Nanobody recognition of a putative restriction endonuclease domain

The surface covered by this nanobody lies on a putative restriction endonuclease domain-containing protein from Gammaproteobacteria. It comprises the end of a helix and the neighbouring loops and strands, which offer backbone groups, nonpolar side chains and several charges. Every structure here is modelled, and variants are judged by computed assessments of the interface, not by measured affinities.

Target sequence: MNELIEEIETDESDEVREMPSRNHSFTQARITCLFSNDERFSPFVELSLDVSQMELSQFGLKIKDEIIPDICLYPNSVGFNDDEDELKMQEMPLLAVEIISPKQAISDILAKFKAYFALGIKSCWLVVPPIKTVAVYSQPSHYKTFVMDMTEVIDEVMDIRLPIQKIFR

Starting nanobody: QLQLVESGGGLVQAGGSMRLSCAASGTFDIHQMGWHRQAPGKQRELVAKIANEYKRYDDSVKGRFTISRDNTKNTVYLQMNSLKVEDTAVYYCAADLLTYTGELYWGQGTQVTVSS

Numbering is sequential along each chain and follows no antibody scheme. In the starting model, binder His31 in CDR1 rests against target Gly120 and Lys122. CDR2 meets the target helix at Phe117, Ala118 and Leu119 and reaches the loops bearing Gln53 and Glu91, while CDR3 gathers around target Lys122 and Val157. Each variant mutates the baseline, the best nanobody so far.

1. Tyr54→Thr/Asp96→Trp replaces a tyrosine lying against target Gln53, Met54 and Leu119 and an aspartate salt-bridged to target Lys122. Predicted binding is essentially unchanged, and the starting design remains the baseline. The nanobody adopts a different pose, with Thr54 against target Met150 and Trp96 lacking a steady partner. The tie therefore says little about whether the original pose tolerates either mutation.

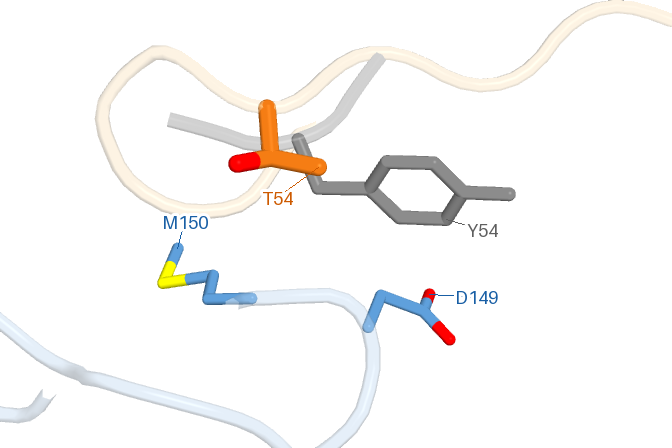
Tyr54→Thr near target Asp149 and Met150, with the old binder laid onto the new pose, the old side chain gray, the new one orange and target residues blue. The close-ups each come from a single predicted structure, whose polar contacts are dashed; the description keeps to bonds found in a majority of the models.

2. Lys55→Ile/Leu98→Val changes a lysine that only grazes target Gln53 and a leucine resting on target Lys122 and Val157. The variant is a far better predicted binder and becomes the baseline. Backbone hydrogen bonds join Ile55 to target Gln53 and Val98 to target Lys122, replacing those from binder Tyr57 and Thr99. Binder Glu53 gains packing against target Ala118, Tyr54 reaches target Met92, and Arg56 forms a salt bridge with target Glu91. The β-branched residues may settle the loops more favorably, although neither can be credited separately.

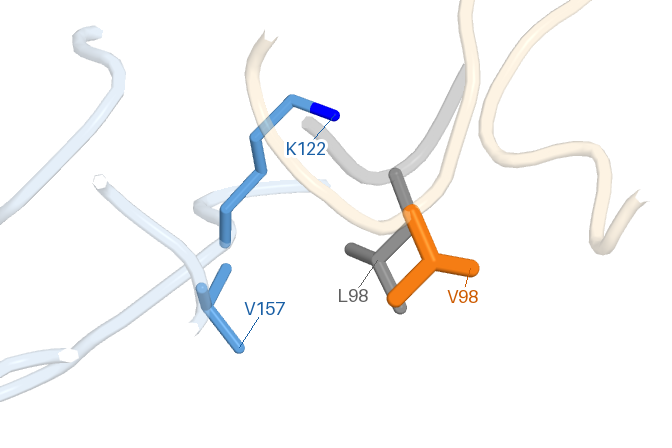
Leu98→Val beside target Lys122 and Val157.

3. Glu53→Leu alters a CDR2 residue that lies against target Ala118 and shares a backbone hydrogen bond with it. The mutation is predicted to strengthen binding and is carried forward. Leu53 keeps both interactions, while binder Tyr54 loses contact with target Met54. The contacts alone do not explain the gain, but leucine is plausibly easier than a carboxylate to shield from water beside alanine.

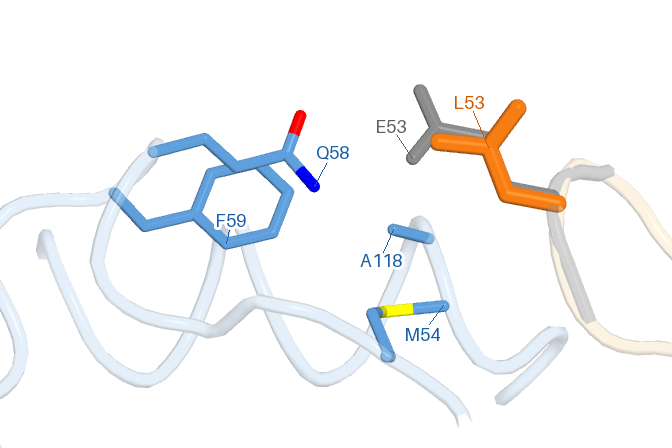
Glu53→Leu among target Met54, Gln58, Phe59 and Ala118.

4. Tyr54→Val/Asp96→Gly removes the salt bridge to target Lys122 and a tyrosine that now touches target Gln53, Met92 and Leu119 and hydrogen-bonds to the backbones of Gln90 and Ala118. Predicted binding weakens greatly, and the baseline stands. No reliable pose emerges. Valine probably cannot span the tyrosine's site, and glycine may loosen CDR3, but their effects cannot be separated.

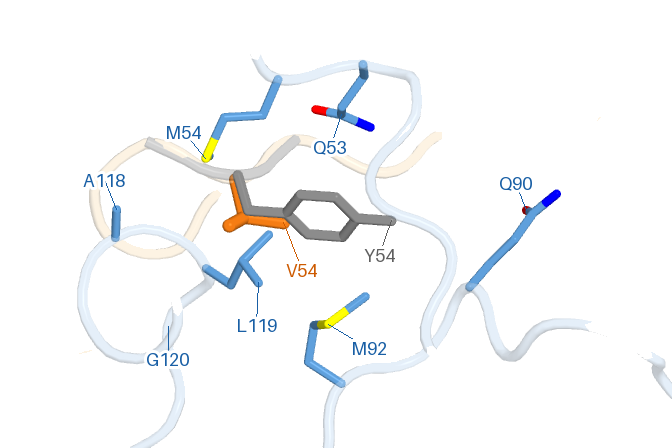
Tyr54→Val laid onto the baseline's pose, near target Gln53, Gln90, Met92 and Leu119.

5. Glu103→Asn neutralizes a CDR3 residue with no persistent target contact. Binding is predicted to stay about the same, so the mutation is not retained. Asn103 likewise finds no partner, although binder Tyr54 regains contact with target Met54. A charge outside the interface appears to matter little here.

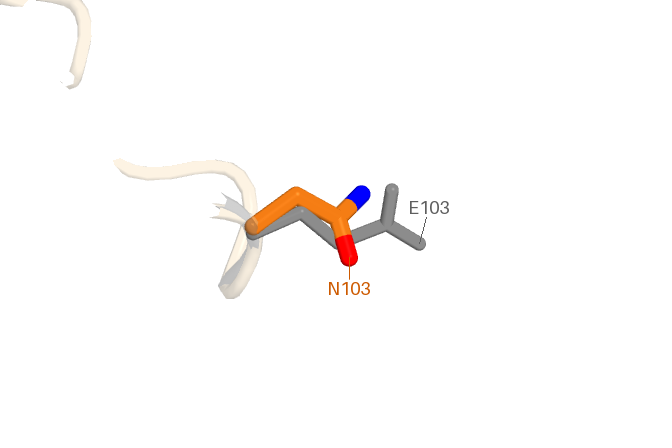
Glu103→Asn, with no target residue close enough to be drawn.

6. Asn52→Phe/Leu53→Tyr places aromatic rings at two positions that touch target Ala118, with the asparagine also hydrogen-bonding to the backbone of target Phe117. The result is a much poorer predicted binder and is set aside. The nanobody cannot be placed with confidence. Loss of the asparagine's amide, crowding at the helix end, or both could be responsible.

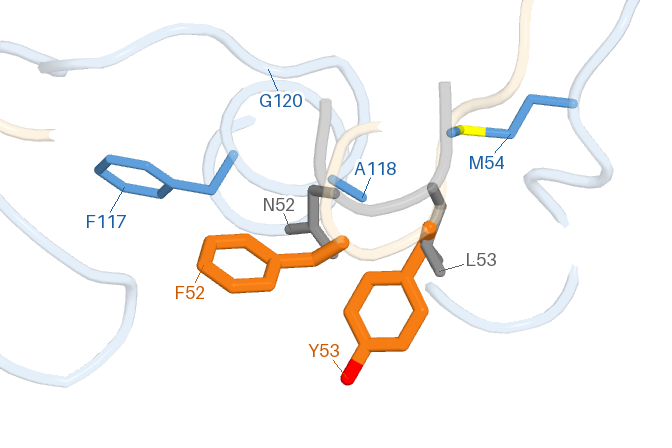
Asn52→Phe/Leu53→Tyr near target Met54, Phe117, Ala118 and Gly120.

7. Leu97→Asp/Tyr100→Arg introduces two charges into CDR3. The leucine's backbone bonds to target Lys122, while the tyrosine lies against target Phe41, Leu94 and Met158 and shares a backbone hydrogen bond with Val157. The pair is predicted to weaken binding severely and is dropped. The model offers no dependable pose. Arginine probably suits the nonpolar patch poorly, though the aspartate may also contribute.

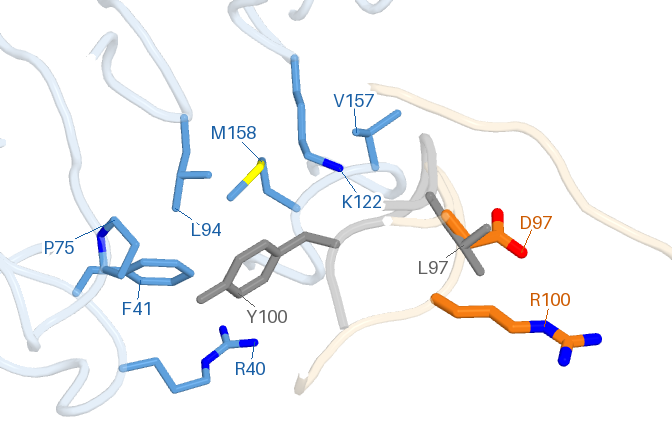
Leu97→Asp/Tyr100→Arg laid onto the baseline's pose, near target Phe41, Leu94, Lys122 and Met158.

8. Tyr54→Asp/Thr99→Gly exchanges the ring beside target Met92 and Leu119 and a threonine that only brushes target Lys122, Glu156 and Val157. This is a far poorer predicted binder, leaving the baseline in place. Its position on the target is uncertain. A short carboxylate seems an unlikely substitute for the ring's packing, and glycine could add unwanted flexibility.

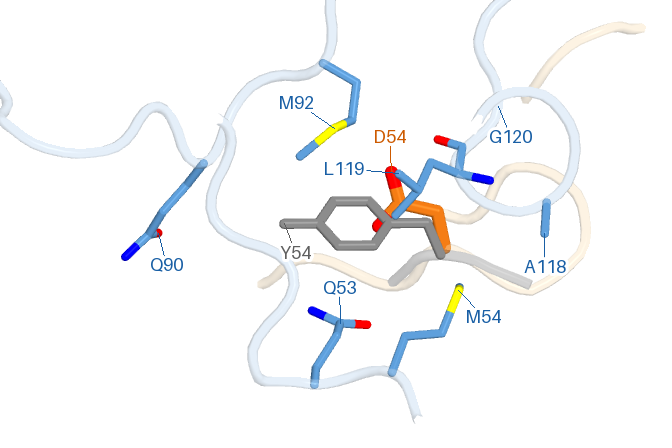
Tyr54→Asp laid onto the baseline's pose, near target Gln53, Gln90, Met92 and Leu119.

9. Tyr100→Glu changes only the residue covering target Phe41, Leu94 and Met158. It is predicted to weaken binding sharply and is not kept. Glu100 makes a backbone hydrogen bond to target Lys122 but loses the tyrosine's packing and its bond to target Val157. Binder Thr101 now meets target Phe41, while CDR2 loses contacts with target Gln53 and packing against Glu91. This single mutation suggests that the patch is better covered by a ring than by a carboxylate.

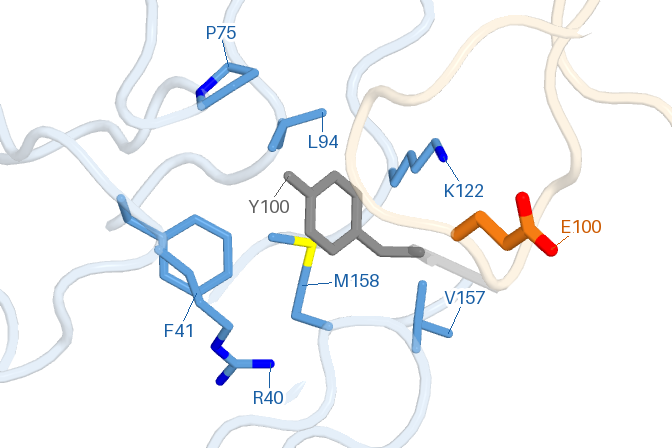
Tyr100→Glu near target Phe41, Leu94, Lys122, Val157 and Met158.

10. His31→Phe/Tyr54→Arg replaces the histidine hydrogen-bonded to the backbone of target Gly120 and the tyrosine touching target Gln53, Met92 and Leu119. Predicted binding is much weaker, and both mutations are discarded. Phe31 still rests on target Gly120 and Lys122 but lacks the hydrogen bond. Arg54 bonds to the backbones of target Asp50 and Gln90 and touches Leu119, yet gives up Gln53, Met92 and Ala118. The new polar contact apparently fails to repay the combined losses.

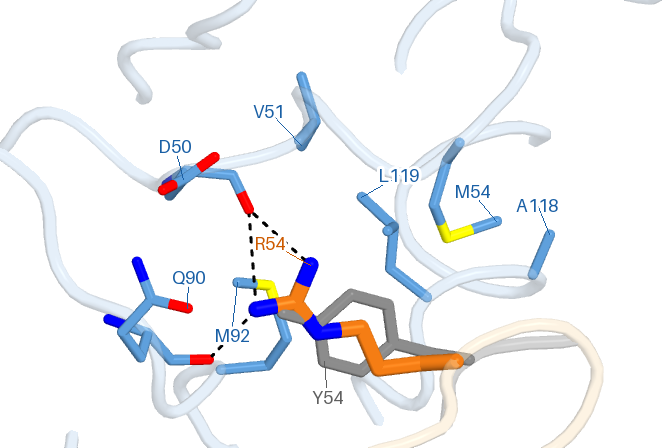
Tyr54→Arg near target Asp50, Gln90, Met92 and Leu119.

11. Val98→Pro alters a residue whose backbone hydrogen-bonds to target Lys122. The variant is a much poorer predicted binder, so valine stays. The hydrogen bond survives, and the contacts leave the loss unexplained. Proline restricts backbone geometry and removes an amide hydrogen, either of which might strain CDR3.

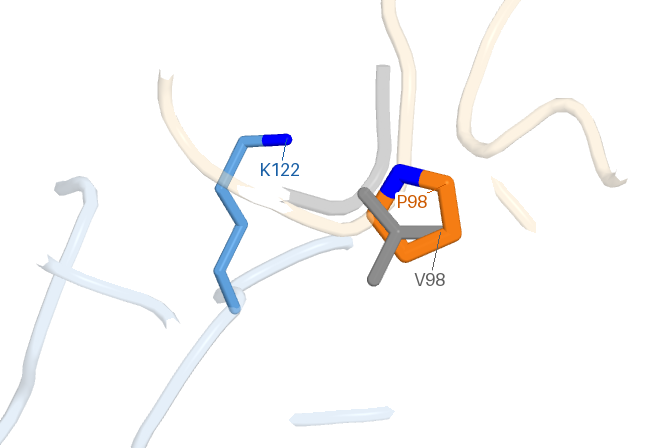
Val98→Pro beside target Lys122.

12. Arg56→Tyr replaces an arginine that lies along target Gln90 and Glu91 and forms a salt bridge with the latter. The mutation is predicted to weaken binding and is not adopted. Tyr56 only skims target Gln53 and Gln90, and binder Tyr54 loses its packing against target Gln53. The missing charge pair is the likely cause.

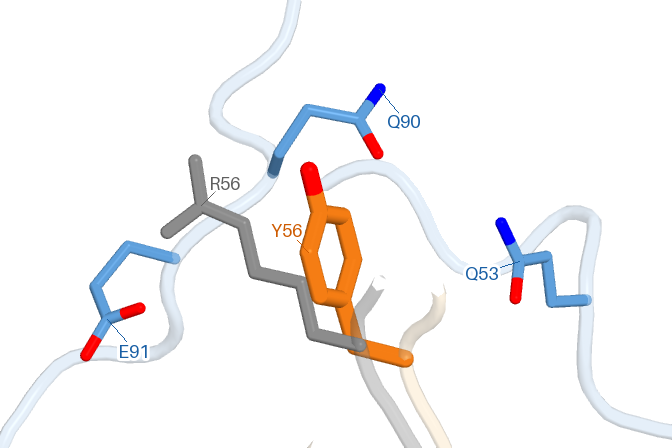
Arg56→Tyr near target Gln53, Gln90 and Glu91.

13. His31→Glu/Tyr100→Met changes the histidine against target Gly120 and Lys122 together with the ring over target Phe41, Leu94 and Met158. Binding is predicted to be far weaker, and the baseline holds. No trustworthy pose is found. Flexible methionine may cover the patch less well than a flat ring, but the glutamate could equally account for the loss.

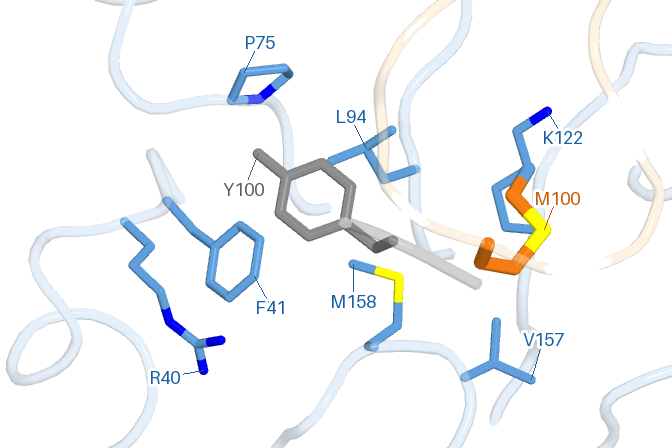
Tyr100→Met near target Phe41, Leu94, Val157 and Met158.

14. Leu53→Asp puts an acidic side chain where leucine rests on target Ala118. A poorer predicted binder results, and leucine is retained. Asp53 preserves the packing and backbone bond to that alanine. Binder Tyr54 regains target Met54 but loses its bond to target Gln90, Ile55 loses its bond to target Gln53, and Arg56 no longer packs against target Glu91. Since glutamate also fares worse than leucine, negative charge appears unfavorable here.

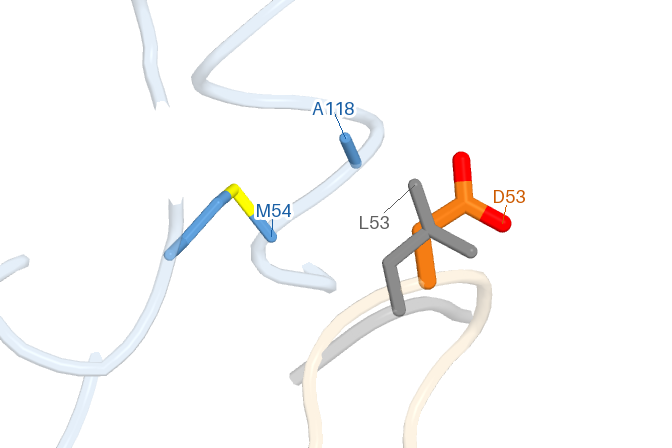
Leu53→Asp beside target Met54 and Ala118.

15. Arg56→His/Thr99→Phe replaces the arginine paired with target Glu91 and the threonine lightly touching target Lys122, Glu156 and Val157. Together they are predicted to weaken binding, and neither is carried forward. Phe99 settles against target Glu156 and Val157, whereas His56 has no lasting contact. Any benefit from the added packing is probably outweighed by the lost salt bridge.

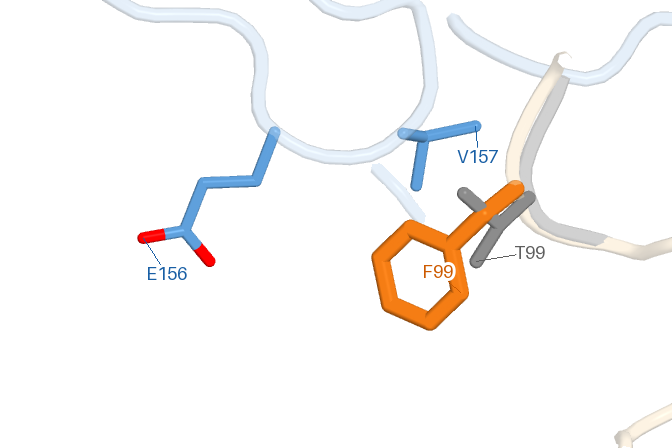
Thr99→Phe beside target Glu156 and Val157.

The best design overall is variant 3, which carries Glu53→Leu/Lys55→Ile/Leu98→Val. It is a far better predicted binder than the starting nanobody, and its interface is modelled with confidence.

Final nanobody: QLQLVESGGGLVQAGGSMRLSCAASGTFDIHQMGWHRQAPGKQRELVAKIANLYIRYDDSVKGRFTISRDNTKNTVYLQMNSLKVEDTAVYYCAADLVTYTGELYWGQGTQVTVSS

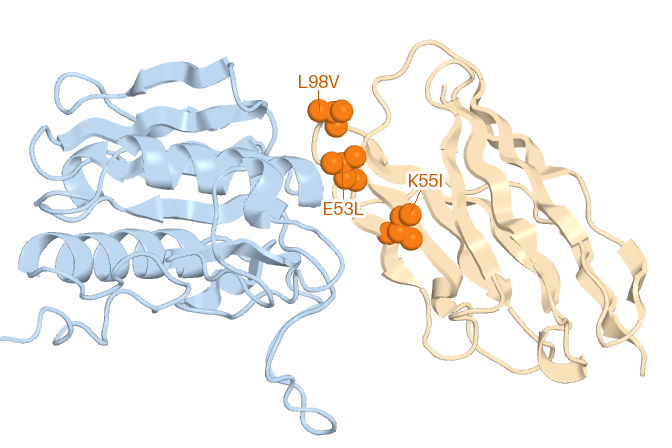
The whole final complex, with the target pale blue, the binder pale orange and side chains that differ from the start as orange spheres.

In this pose, the predictions favor two aromatic anchors on the binder: Tyr54 against target Gln53, Met92 and Leu119, and Tyr100 over target Phe41, Leu94 and Met158. The case for Tyr54 is less direct, since it is only ever mutated alongside another residue. They also favor positively charged Arg56 opposite target Glu91, nonpolar Leu53 beside target Ala118, and the β-branched pair Ile55 and Val98, whose backbones bond to the target.

The preferred model keeps binder His31 and Asn52 hydrogen-bonded to the target backbone, along with salt bridges from Lys49 to target Glu91 and from Asp96 to target Lys122, although none of these is tested alone. The predictions argue against acidic residues at binder positions 53 and 100, proline at 98, loss of the positive charge at 56, and paired aromatic rings at 52 and 53.